# Minibinder mutations against a response regulator

The target is a response regulator.

Target sequence: MTGVDILLVEDNDGDVRLVERAFKTRELPGTLHVVQTGDRALDWLHQRGEFAERPYPDLVLLDLNLPAISGEAILEEIQSGSHLQRIPVVVLTSSQADDDLVMAYEAGANAFLRKSVDPEEFTDIIQSFTEFWVSTADLPPNPDDGEVPQQNEDDT

Starting binder sequence: SREERIERRLRRGSERAARRRLEYFQELARAWRASDDPAEKRRIRDKMKRRLAVNYLILEDFKLMFPDRPAIWADAARLFEEEKRLFAEVKAES

Nothing here is measured in a lab: the structures are predicted, and each effect is judged by how the prediction model scores the interface.

1. What does Ala88Leu do to the starting binder? Predicted binding is unchanged. Neither alanine nor leucine keeps a lasting contact with the target from this spot in helix 3, so the extra bulk seems to have little to grip, although the binder shifts and forms new hydrogen bonds elsewhere. The starting sequence remains the working design.

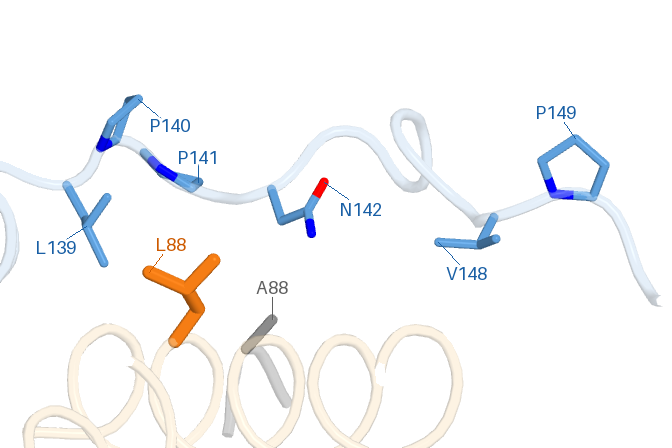
Ala88Leu with target Leu139, Pro140 and Pro141, showing the old side chain in gray, the new one in orange and target residues in blue. Throughout, dashed lines are the polar contacts of just the one model drawn; the text goes by what most predictions agree on, which may be fewer bonds.

2. How does Tyr56Thr, in helix 2, fare? It is predicted to diminish binding and is dropped. The tyrosine lies against the target's Ser128, Phe129 and Phe132, whereas threonine only grazes Phe132. A short side chain probably cannot cover this aromatic patch as a ring does.

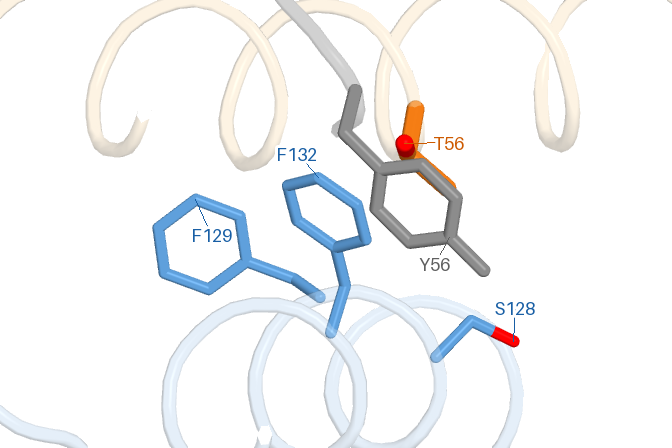
Tyr56Thr with target Ser128, Phe129 and Phe132.

3. What follows from Ile58Tyr in the same helix? The mutant ranks far worse and is set aside. Isoleucine nestles among target Pro88, Val90, Asn110 and Ala111. Tyrosine keeps Val90 and Ala111 and reaches Leu59, but gives up Pro88 and Asn110. The site appears to suit a compact, branched hydrophobic group better than a long ring with a polar tip.

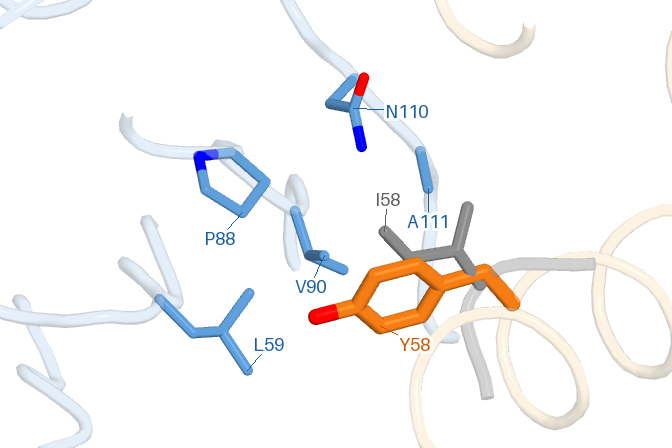
Ile58Tyr among target Leu59, Pro88, Val90, Asn110 and Ala111.

4. Does Arg51Trp, also in helix 2, make a difference? Predicted binding is reduced, so arginine stays. Both side chains rest on target Pro88, but only arginine forms a hydrogen bond to the backbone of target Arg86. The binder also shifts on the target, which suggests that this bond helps hold it in position.

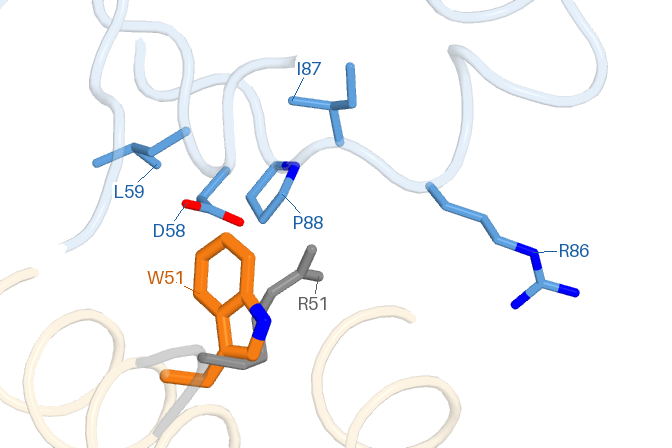
Arg51Trp with target Arg86, Ile87 and Pro88.

5. What happens with Phe62Glu, late in helix 2? It comes out far ahead in the prediction and becomes the working design. Phenylalanine leans against target Tyr105, while glutamate forms a hydrogen bond with it. A carboxylate is a good acceptor for a tyrosine hydroxyl, and this directional pairing plausibly suits the spot better than a second ring.

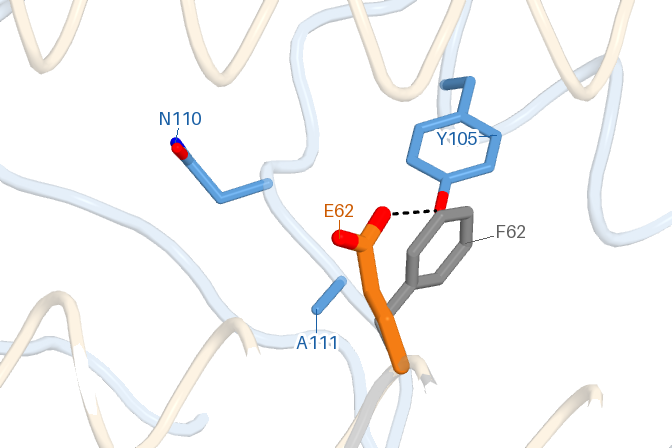
Phe62Glu with target Tyr105, Asn110 and Ala111.

6. How does Lys49Glu affect the new working design? The mutant is inferior by the score and is not kept. From helix 2, lysine lies along target Trp133 and Thr136, but glutamate meets Met1 and Ala137 instead. Losing the long side chain's contact with the tryptophan is a likely cost, and a negative charge near target Asp138 may add to it.

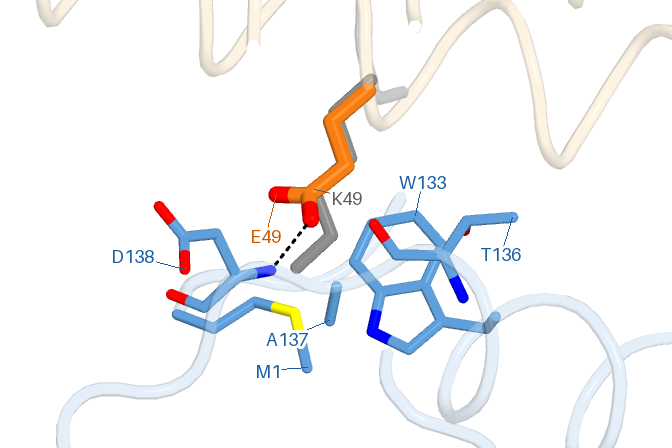
Lys49Glu with target Met1, Trp133, Thr136, Ala137 and Asp138.

7. What is the effect of Tyr24Asn in helix 1? Predicted binding is greatly reduced, and tyrosine is retained. Both residues touch target Arg86, and the mutant even adds contacts through binder Arg21 and Ile58, so the contacts alone do not explain the drop. Perhaps a small amide offers the arginine much less surface than a ring does.

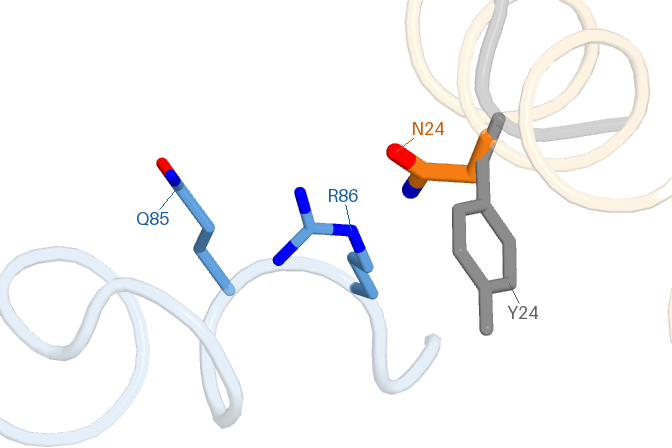
Tyr24Asn with target Gln85 and Arg86.

8. And Tyr24Asp at the same position? It too comes out far behind in the prediction and is discarded. Aspartate replaces the ring's contact with a salt bridge to target Arg86, but binder Glu27 loses its own bridge to that arginine. The mutant thus seems to trade one charge pair for another while sacrificing the tyrosine's reach, as asparagine does.

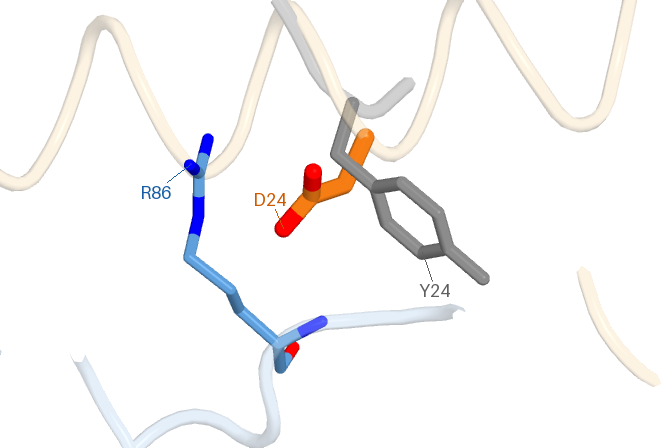
Tyr24Asp with target Arg86.

9. Where does Ser14Trp, in helix 1, rank? It ranks far worse, so serine stays. Tryptophan preserves serine's contact with target Tyr105 and adds a hydrogen bond to it, yet binder Leu10 and Arg69 both lose hold of target Asp98, the latter breaking a salt bridge. The large ring may wedge this part of the interface apart.

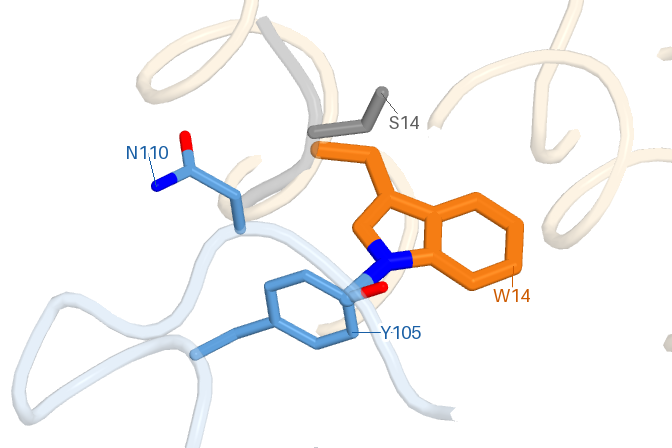
Ser14Trp with target Tyr105 and Asn110.

10. What does Asp61Leu do in helix 2? It is predicted to boost binding and joins Phe62Glu in the working design. Aspartate touches target Ile125, while leucine touches both Ile125 and Val90. Burying a charge among such nonpolar residues is costly, which probably favors leucine. Elsewhere, binder Tyr56 gains a hydrogen bond to target Ser128, binder Arg20 gains one to the backbone of target Gln85, and binder Leu64 reaches target Val117.

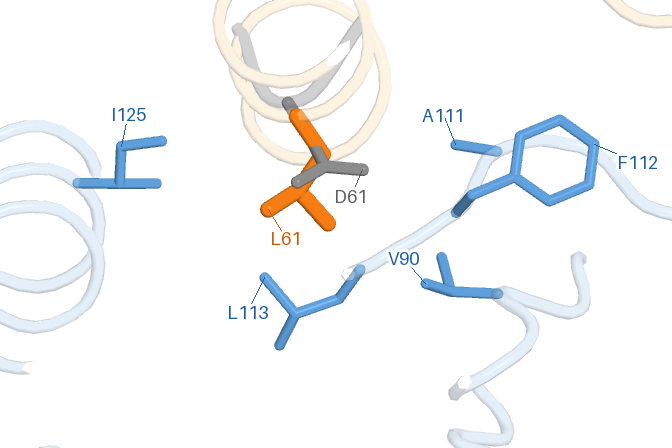
Asp61Leu with target Val90, Leu113 and Ile125.

11. How does Tyr24Lys compare with this working design? Predicted binding is about the same, and the mutation is not adopted. Lysine leaves target Arg86 and hydrogen-bonds to target Gln85, while binder Arg20 loses its bond to that residue's backbone. A long side chain may find an alternative partner more readily than asparagine or aspartate, although those were tested without Asp61Leu.

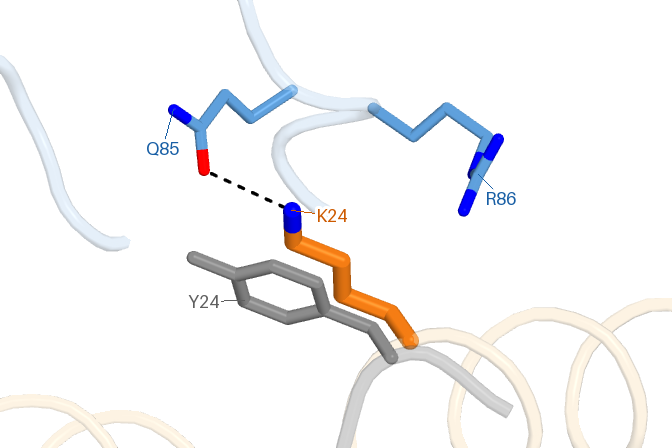
Tyr24Lys with target Gln85 and Arg86.

12. Does Lys91Gly, near the end of helix 3, matter? The two designs are roughly level by the score, so lysine stays. It only brushes target Thr136 and Asp138, and glycine is just as loosely associated with Pro140, Pro141 and Asn142. The position appears peripheral, even though binder Val54 loses contact with target Pro88 in the mutant.

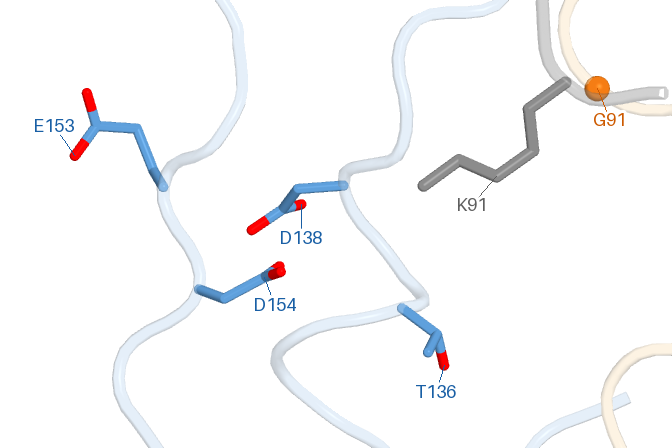
Lys91Gly with target Thr136, Asp138, Glu153 and Asp154.

13. What comes of Asn55Trp in helix 2? Predicted binding is unchanged, as is the working design. Asparagine skims target Pro88, and tryptophan finds no consistent partner. Nearby, binder Ala53 gains target Phe132 while binder Val54 loses target Val4. A larger side chain seems to add little when it does not engage the target.

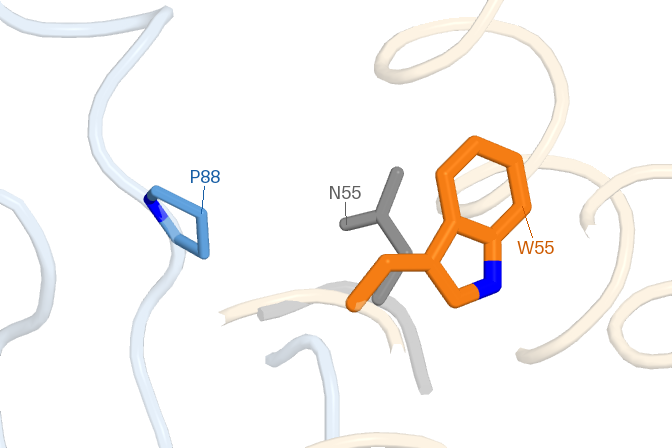
Asn55Trp with target Pro88.

14. What about Leu64Lys, toward the end of helix 2? It ranks about the same and is not carried forward. Leucine contacts target Val117, Glu121 and Ile125, of which lysine keeps only Ile125. The hydrocarbon stem of lysine may supply enough nonpolar surface here while its charge stays in water.

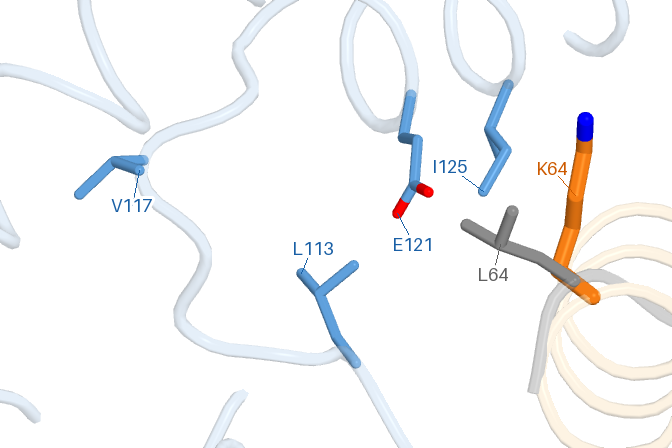
Leu64Lys with target Val117, Glu121 and Ile125.

15. Does Leu52Ile, in helix 2, alter the ranking? It comes out about even in the prediction, and leucine is kept. Both isomers sit against target Phe132, so the position of the branch seems unimportant. Binder Ala53 also picks up Phe132, while binder Lys49, Val54 and Leu64 shed some contact and binder Glu7 nears the like charge of target Asp98, with no clear net effect.

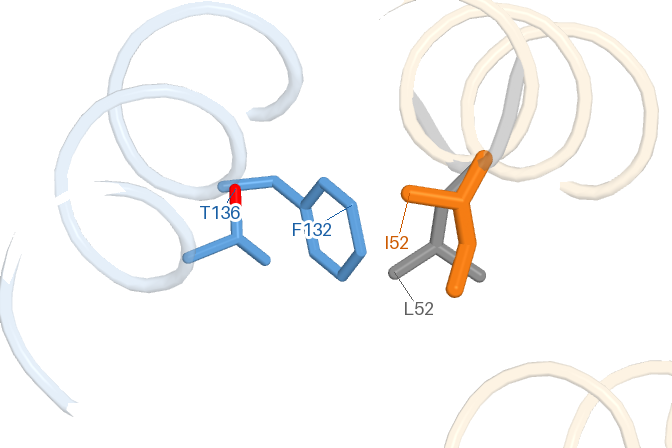
Leu52Ile with target Phe132 and Thr136.

16. How does Phe66Met fare in the loop after helix 2? Predicted binding holds steady, and the working design stands. Phenylalanine touches target Leu101, whereas methionine touches target Phe112. Binder Met65 takes over target Val117 from Leu64, and binder Leu10 and Leu61 lose some contact. This region appears to tolerate more than one hydrophobic arrangement.

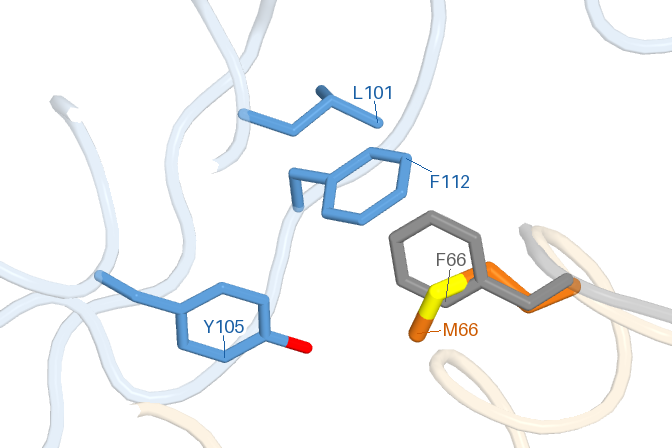
Phe66Met with target Leu101, Tyr105 and Phe112.

17. What is the result of Arg50Ala in helix 2? Predicted binding is essentially unchanged, and arginine remains. It lies against target Gly3, Val4, Asp58 and Trp133 and forms a salt bridge with Asp58, while alanine scarcely reaches any of them. Contacts are lost elsewhere too, so the tie is hard to explain from the structure. An extensively connected residue is not necessarily an essential one.

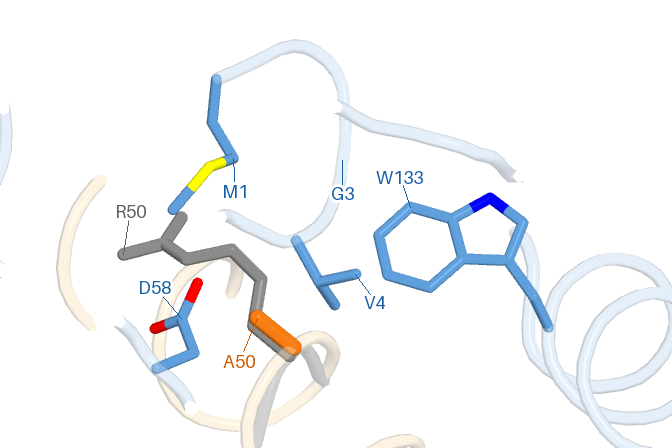
Arg50Ala with target Gly3, Val4, Asp58 and Trp133.

The best design overall is the Asp61Leu/Phe62Glu mutant, which ranks far better than the start and has a confidently predicted interface.

Its sequence: SREERIERRLRRGSERAARRRLEYFQELARAWRASDDPAEKRRIRDKMKRRLAVNYLILELEKLMFPDRPAIWADAARLFEEEKRLFAEVKAES

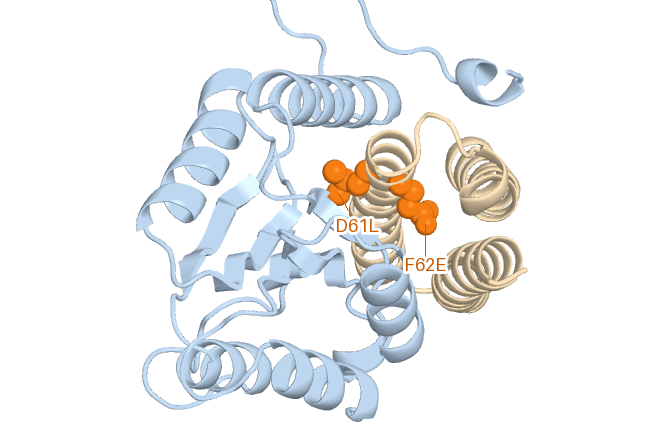
The whole final complex, with the target in pale blue, the binder in pale orange and the Asp61Leu/Phe62Glu side chains as orange spheres.

What does this target want from a binder? The predictions favor a largely hydrophobic face on helix 2, with side chains matched in size to the target surface. That means an aromatic ring at binder position 56 for target Phe129 and Phe132, a compact branched residue at 58 near target Pro88, and leucine rather than aspartate at 61 for target Val90 and Ile125. Around this face they favor binder Glu62 hydrogen-bonded to target Tyr105, binder Arg51 bonded to the backbone of target Arg86, and binder Lys49 along target Trp133. On helix 1, they favor a small residue at 14 and a long one, tyrosine or lysine, at 24.

The changes to avoid, by these predictions, are bulky rings at binder positions 14, 51 and 58, short side chains at 24 and 56, and a negative charge at 49. Positions 50, 52, 55, 64, 66, 88 and 91 each tolerate the one substitution tested, without a gain in predicted binding.